# Editing a minibinder against a hemerythrin-like protein

How can a binder cover oily side chains when charged ones lie right beside them? This is the problem posed by a mostly helical site on a hemerythrin-like domain-containing protein from Sphingomonadales, where leucines and phenylalanines mingle with arginines and aspartates.

The target sequence, possibly one domain of the protein: MTPDIDLRLSTMIRALDQVIMPALDPNNSLAREQAGLLAGHLRLLAAQWNRTENYARTCLDDLVQSLEGFEPAGGPHTAKAFDAVARTIAARSPNGIEQQYKQLSAVADALVRAVDIDGDAALRQQLHRALLAFSRRQALRDRSWFALSGFDLKPDELIPIEKLAPERPL

The starting minibinder, 71 residues long: MFRRFDDFDFDRRFKDFMKALKKVMDIIDDIDDDDGEIKVRIVFMNVFSILNDPDDDIFDEISKALDKFLR

Modelled complex:
């Protein structure tokens, strides 16, 4: 029987922390740096591997919510772009969440460009503010998703990974 | 990619990606309503590119786009 992913990752982390890192030559700064980076990547994988789909779903759901609730107001470019967003939201499925996020992002970008052409000024401003707020939330989520890498400069600002995405059921 | 393990470019690029995300948040926090519409569009476009494809070209594109529209 092959050990599960959790056991394999925890065993690698223990070997690194308890055997390999203490045995490193204190004067070998390259080896010590690389061991620390490796430990960070292993901790990331251990925290992320069973949450990836739900994380993507959280991101997609927020983008969907950020794009809903607008009344199209403007010319033909704006109307067409809102129709494309609505069709893309309606075409969502339980599978391929990351591709659906990319697709929705592309039509959202086209919507921003369309309202720059012929959208009413109030609509354009409301859309820009909503998408800026989304962008800030998504940047914080991604910083938090990678927090265990140790690369973030302000880790106290970050959201615990279990609040970002639940684990997938076994 | 595994054959380039002793090439530390991946970890440096990942660290730069994390810094870029913090910079996006700082820029958004500094946007004035009078400046906002063009900067919002630039930030929106760049954030989605970073978050879905973190390679070298994306980091450079973000820096260029932000510099172009924020001066």

All structures and binding effects described here are computed, and none is measured. Each step makes one edit to the template, meaning the best design so far.

## F8L

In binder helix 1, F8 rests against target L30 and Q34. What happens with leucine there?

Predicted affinity hardly changes, and the template keeps F8. L8 finds no lasting partner, which suggests that the aromatic ring itself is dispensable.

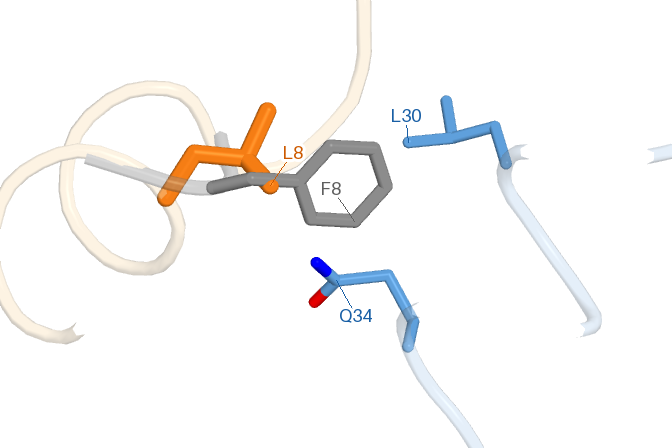
F8L, with the old side chain in gray, the new one in orange, and target L30 and Q34 in blue. The close-ups each come from a single predicted structure, whose polar contacts are dashed; a bond that most other predictions lack is treated as absent in the text.

## N52R

N52, in binder helix 2, has no stable contact with the target. What does arginine do in its place?

The variant is predicted to bind about as tightly, and N52 stays. R52 also lacks a steady partner, so its charge probably adds little.

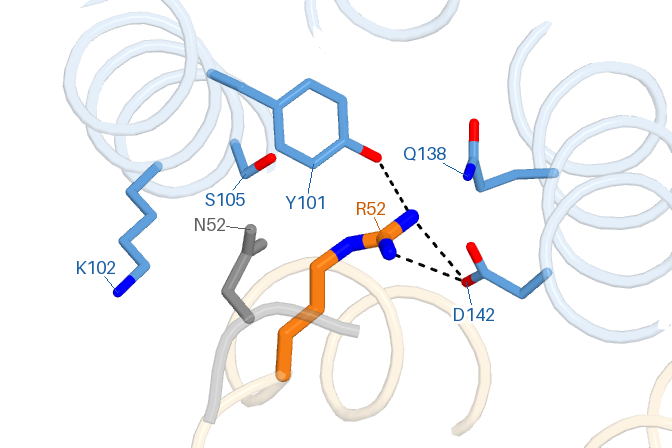
N52R near target Y101, K102, S105, Q138 and D142.

## K15W

Binder K15, in helix 1, leans on F151 in a target loop. How does tryptophan compare?

It is predicted to impair binding and is dropped. The variant cannot be placed reliably on the target, so crowding of the loop by the bulky ring is only a guess.

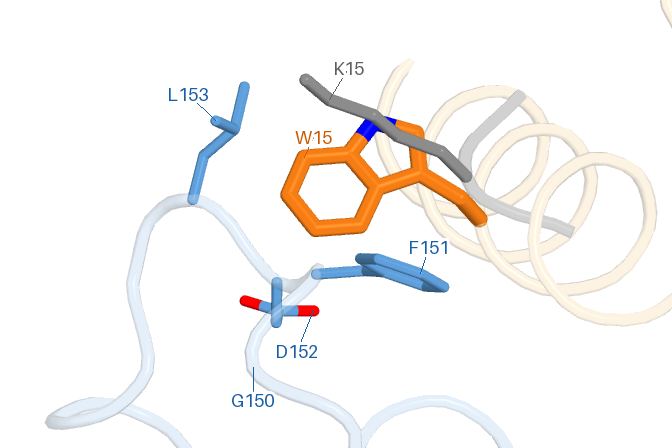
K15W laid onto the earlier design's pose, beside target G150, F151, D152 and L153.

## I28Y

On binder helix 1, I28 nestles against target L132, S135 and R136. What follows from a change to tyrosine?

Predicted affinity falls sharply, so I28 remains. No trustworthy bound arrangement emerges. A long ring with a polar tip may fit poorly where a compact hydrocarbon sits.

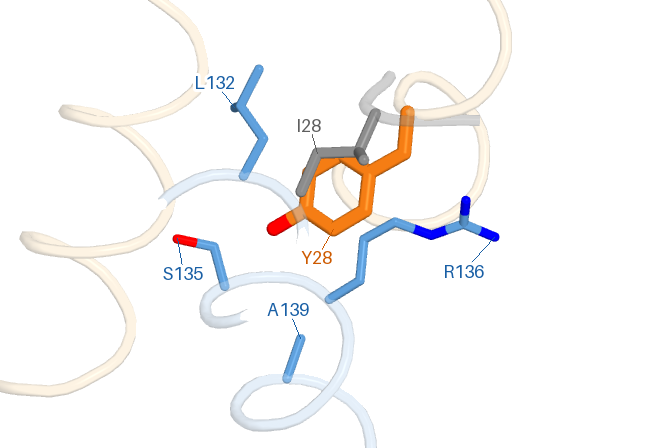
I28Y with target L132, S135, R136 and A139.

## F17R

F17, in binder helix 1, touches target F146. What if this ring becomes a positively charged arginine?

The edit is predicted to improve binding and joins the template. R17 forms a salt bridge with target D142, and the binder shifts, bringing its F48 against target D109 while its D33 loses a bridge to target R129. The new charge pair plausibly helps, though the repositioning may matter too.

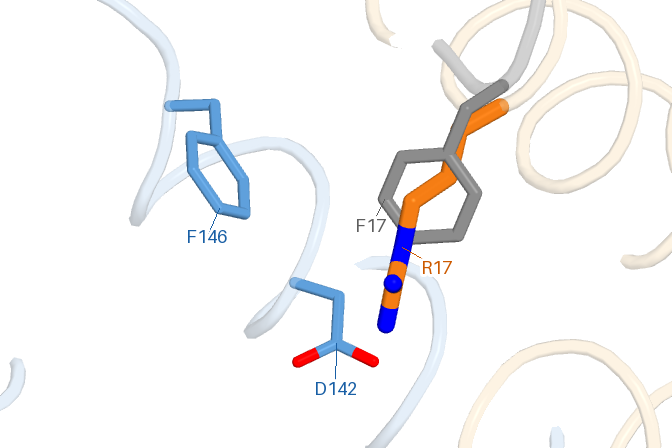
F17R beside target D142 and F146.

## N52Q

In this template, binder N52 just grazes target S105. How does glutamine, one carbon longer, fare?

The variant is expected to be a weaker binder and is set aside. Q52 holds no steady contact, while salt bridges from binder R17 and R41 to target D142 and D116 disappear. The cost may therefore be indirect, since the still longer arginine is tolerated in the earlier template.

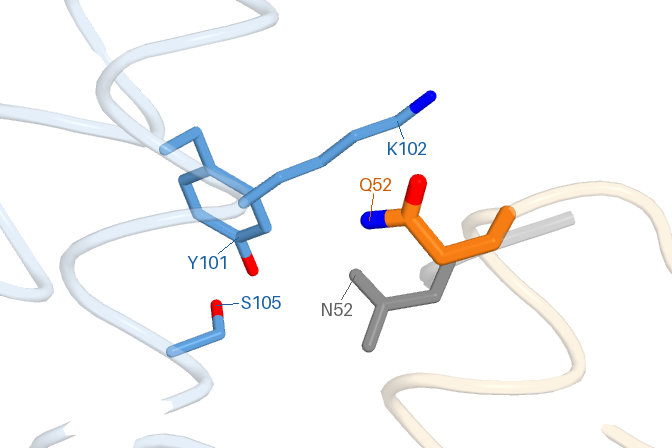
N52Q near target Y101, K102 and S105.

## I38R

Binder I38, in helix 2, makes no regular contact with the target. Does swapping it for arginine matter?

Predicted affinity rises greatly, and R38 is carried forward. It has no steady partner either, but the binder moves: its M18, V24 and E37 come to lie against target D152, A139 and D116, respectively, while its R17, E37 and R41 lose their salt bridges. Arginine may suit an exposed position better than isoleucine, but the contacts do not explain so large a gain.

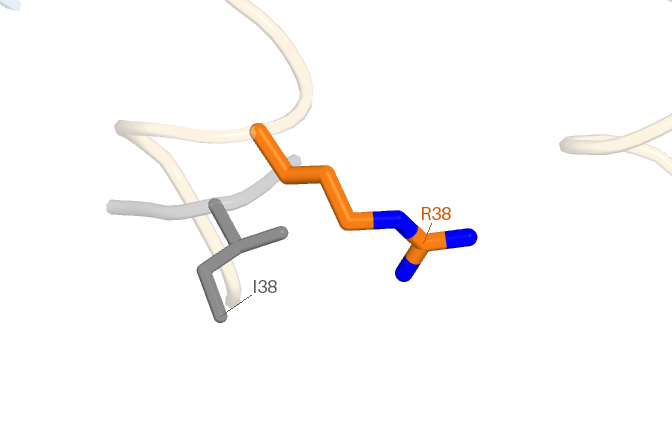
I38R, with no target residue close enough to be drawn.

## D11T

D11, in binder helix 1, touches target L37 and F151 and hydrogen-bonds to target H41. What is the effect of threonine?

It is predicted to boost binding and enters the template. T11 keeps only the contact with target L37, while binder R41 regains its bridge to target D116 and binder M45 meets target R113. A neutral side chain with a methyl group probably suits the neighboring leucine better than a carboxylate, which is costly to strip of water.

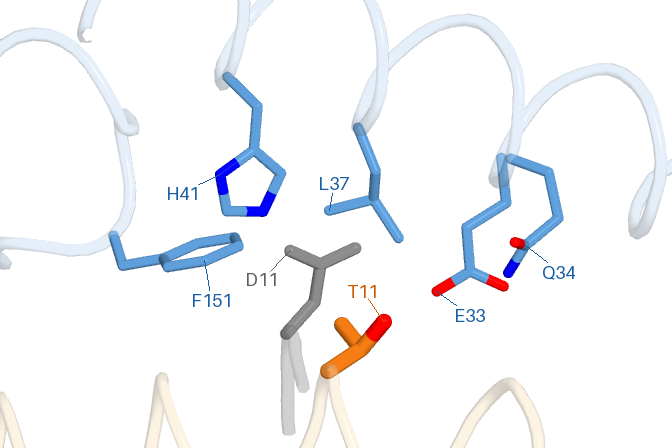
D11T with target E33, Q34, L37, H41 and F151.

## E37M

Binder E37, in helix 2, lies against target D116, and both are negatively charged. What happens with uncharged methionine?

The variant is predicted to bind far more weakly, so E37 stays. M37 rests on target H128 instead, and binder M45 parts from target R113. These changes leave the size of the loss unexplained, but they show that removing an apparent repulsion need not help.

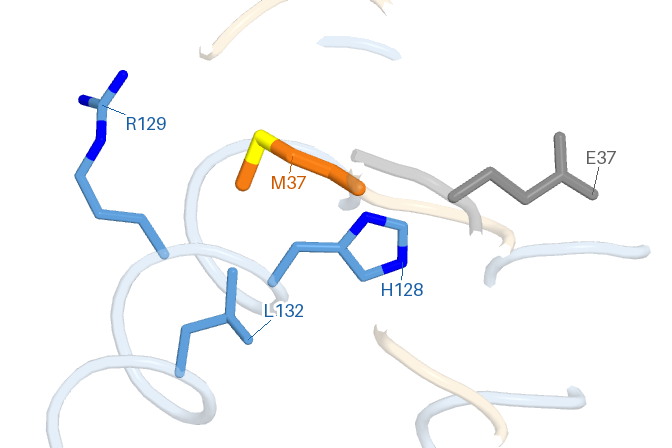
E37M, with the old binder laid onto the new pose, near target H128, R129 and L132.

## M18I

M18 reaches from binder helix 1 to target R143 and F146. How does isoleucine perform here?

It is predicted to diminish binding severely and is discarded. The binder shifts, and I18 touches target D152 in place of the former partners. Isoleucine branches near the backbone and probably lacks the reach and flexibility this spot needs.

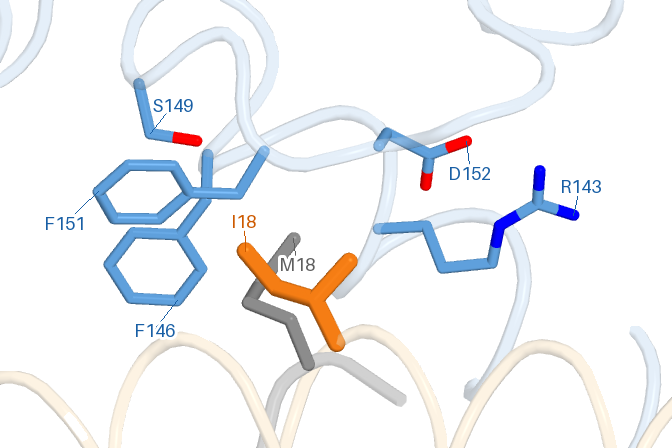
M18I among target R143, F146, S149, F151 and D152.

## F8S

Binder F8 now contacts only target L30. What does a small, polar serine do there?

Predicted affinity falls steeply, and F8 is retained. S8 has no lasting contact, and the binder changes position. Since leucine is tolerated in the starting design, hydrophobic bulk or helix stability may matter more than any particular contact.

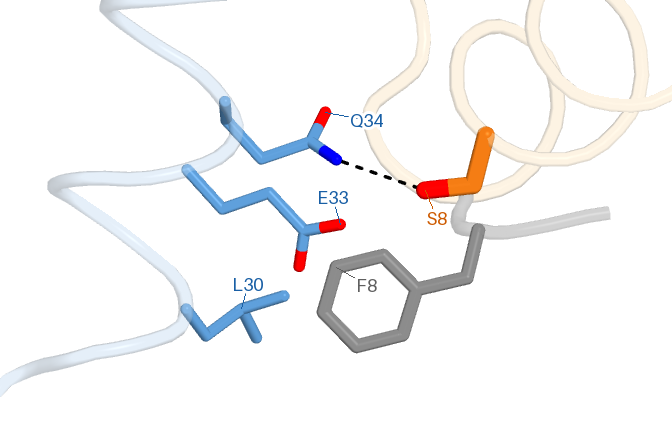
F8S near target L30, E33 and Q34.

## F14K

F14, in binder helix 1, sits against the rings of target F146 and F151. What if lysine takes its place?

The result is expected to be a much weaker binder and is not kept. K14 still touches target F146 but loses target F151 as the binder shifts. The likely cost is breaking up an aromatic cluster and putting a charge in oily surroundings.

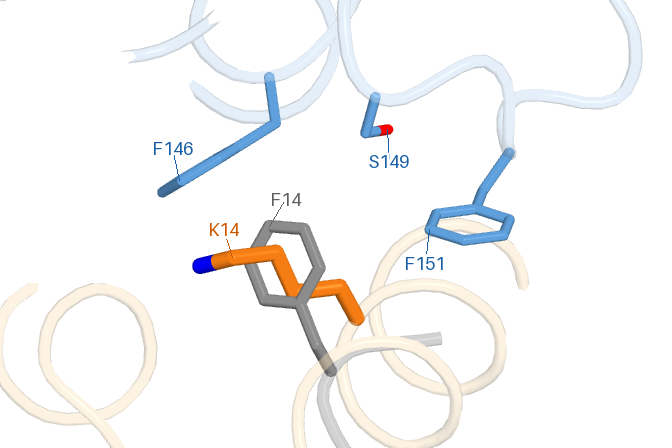
F14K beside target F146, S149 and F151.

## N46A

Binder N46, in helix 2, has no consistent target partner. What comes of trimming it to alanine?

Predicted binding stays about level, and the template is unchanged. A46 also stays clear of the target, so this side chain seems to contribute little to the interface.

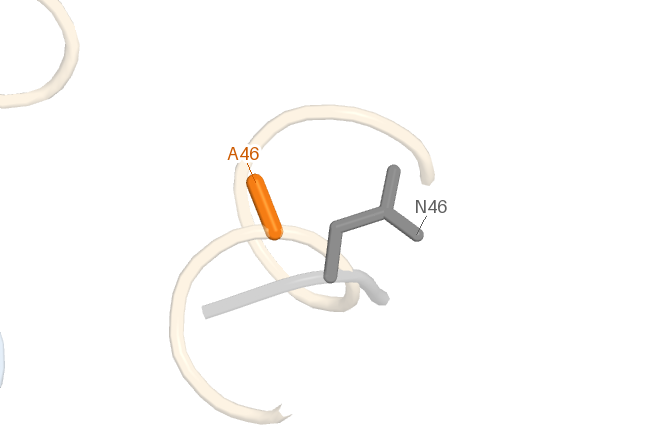
N46A, with no target residue near enough to show.

## K22H

From binder helix 1, K22 only brushes target R143 and E157. How does histidine compare?

Predicted affinity is essentially the same, so K22 remains. H22 hydrogen-bonds to target R143 and D152 and lies against target L153 and K154. Such bonds may only repay the cost of displacing water from the polar groups.

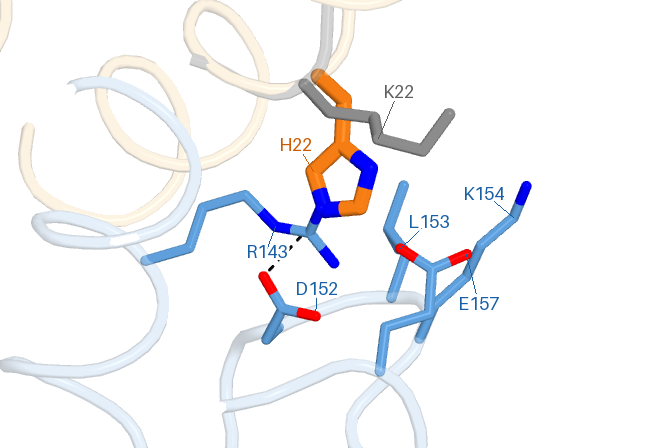
K22H with target R143, D152, L153, K154 and E157.

## M25I

Binder M25, in helix 1, fits among target R136, A139, L140 and R143. What does isoleucine change?

The variant is predicted to bind about equally well and is not adopted. I25 keeps the same partners, suggesting that either hydrophobic shape can fill this space.

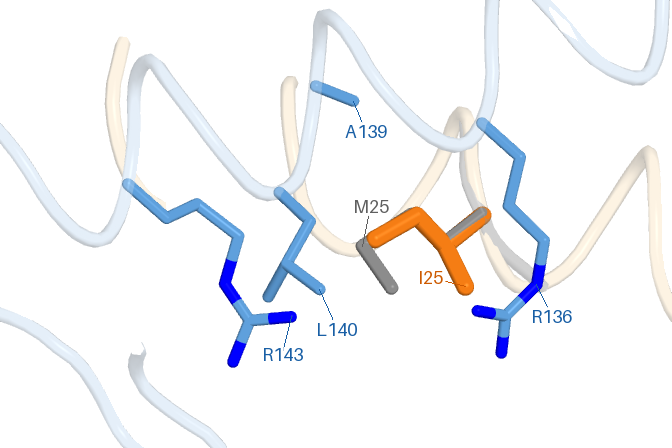
M25I among target R136, A139, L140 and R143.

## F44Y

F44, in binder helix 2, is surrounded by target L63, A108, L131 and F134. What happens when tyrosine adds a hydroxyl to the ring?

The edit is predicted to impair binding greatly and is rejected. The binder shifts, and Y44 lies against target V112, L131 and L132 instead. The original nonpolar pocket probably offers the hydroxyl neither room nor a hydrogen-bond partner.

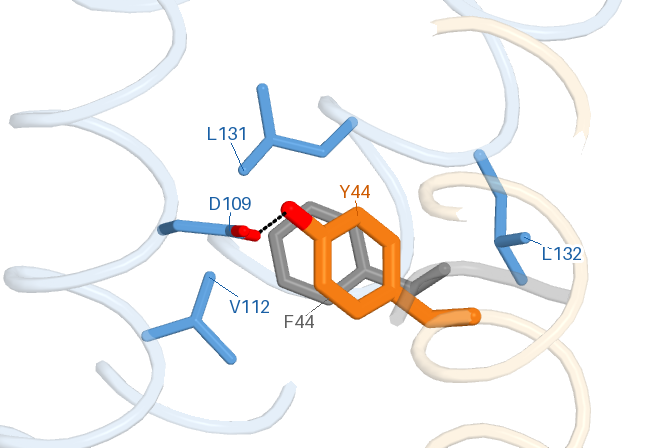
F44Y, with the old binder laid onto the new pose, near target D109, V112, L131 and L132.

## V43I

Binder V43, in helix 2, skims target L132 and S135. Does isoleucine's extra carbon make a difference?

Predicted affinity barely moves, and V43 stays. I43 settles against target L132, but the added contact is apparently too modest to matter.

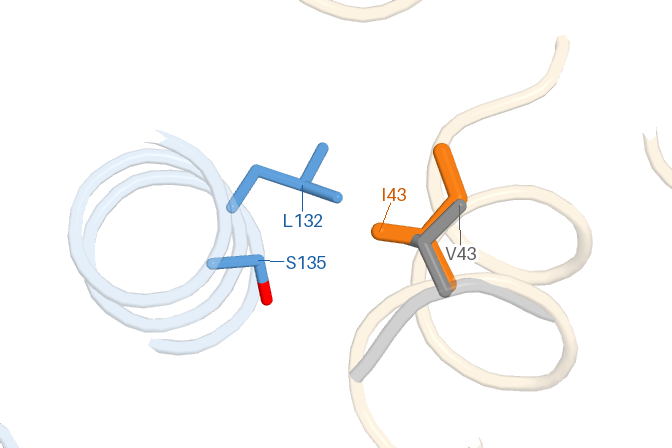
V43I beside target L132 and S135.

## V40I

On the same binder helix, V40 presses against target V112, H128 and L132. What does isoleucine do here?

This variant is predicted to bind more weakly, so the template keeps V40. I40 has the same partners, but binder M45 loses touch with target V112 and R113. Extra bulk in an already filled space may nudge the helix away.

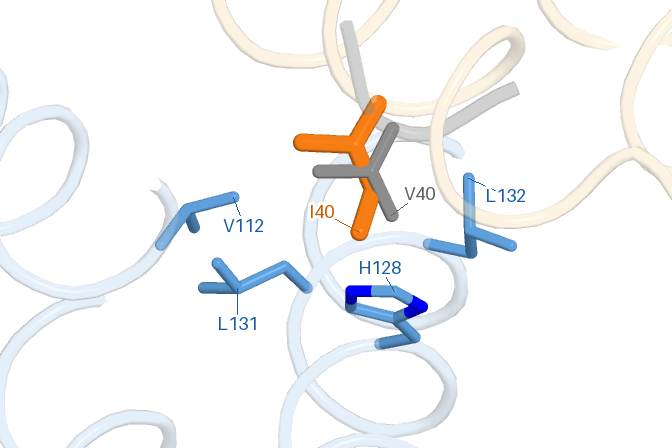
V40I with target V112, H128, L131 and L132.

## F17R+I38R+D11T

The best design overall combines these edits and is predicted to bind far more tightly than the starting design, with a confidently modelled interface.

Its sequence: MFRRFDDFDFTRRFKDRMKALKKVMDIIDDIDDDDGERKVRIVFMNVFSILNDPDDDIFDEISKALDKFLR

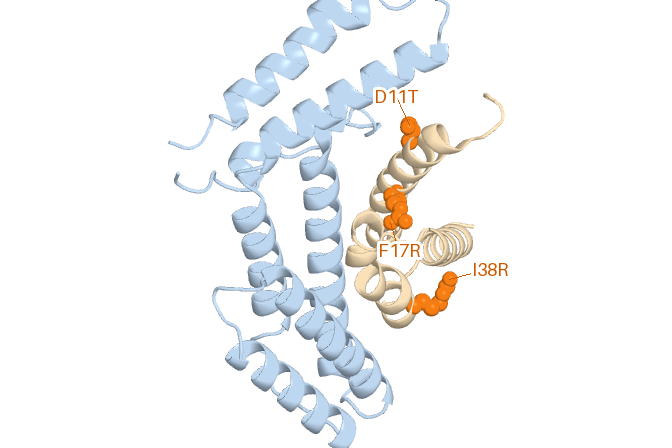
The final complex, with the target in pale blue, the binder in pale orange, and the side chains changed by F17R+I38R+D11T as orange spheres.

## What this target wants from a binder

The predictions favor two helices with closely fitted hydrophobic faces. On binder helix 1, they favor an aromatic F14 against target F146 and F151, a flexible M18 against target R143 and F146, and a compact I28 beside target L132. Binder position 8 accepts phenylalanine or leucine, and position 25 methionine or isoleucine. On helix 2, they favor a small V40 and an F44 whose unsubstituted ring fills the pocket of target L63, A108, L131 and F134.

Around this core, the favored binder has T11, R17 and R38 and retains K15 and E37. Its D29 and R41 form salt bridges with target R136 and D116. Neither introduced arginine has a steady target contact in the final model, so their benefit may be indirect.

The predictions argue against charge or polarity at binder positions 8, 14 and 44, bulky rings at 15 and 28, branching at 18, extra size at 40, methionine at 37 and glutamine at 52. Added contacts alone, as at positions 22 and 43, do not ensure higher predicted affinity.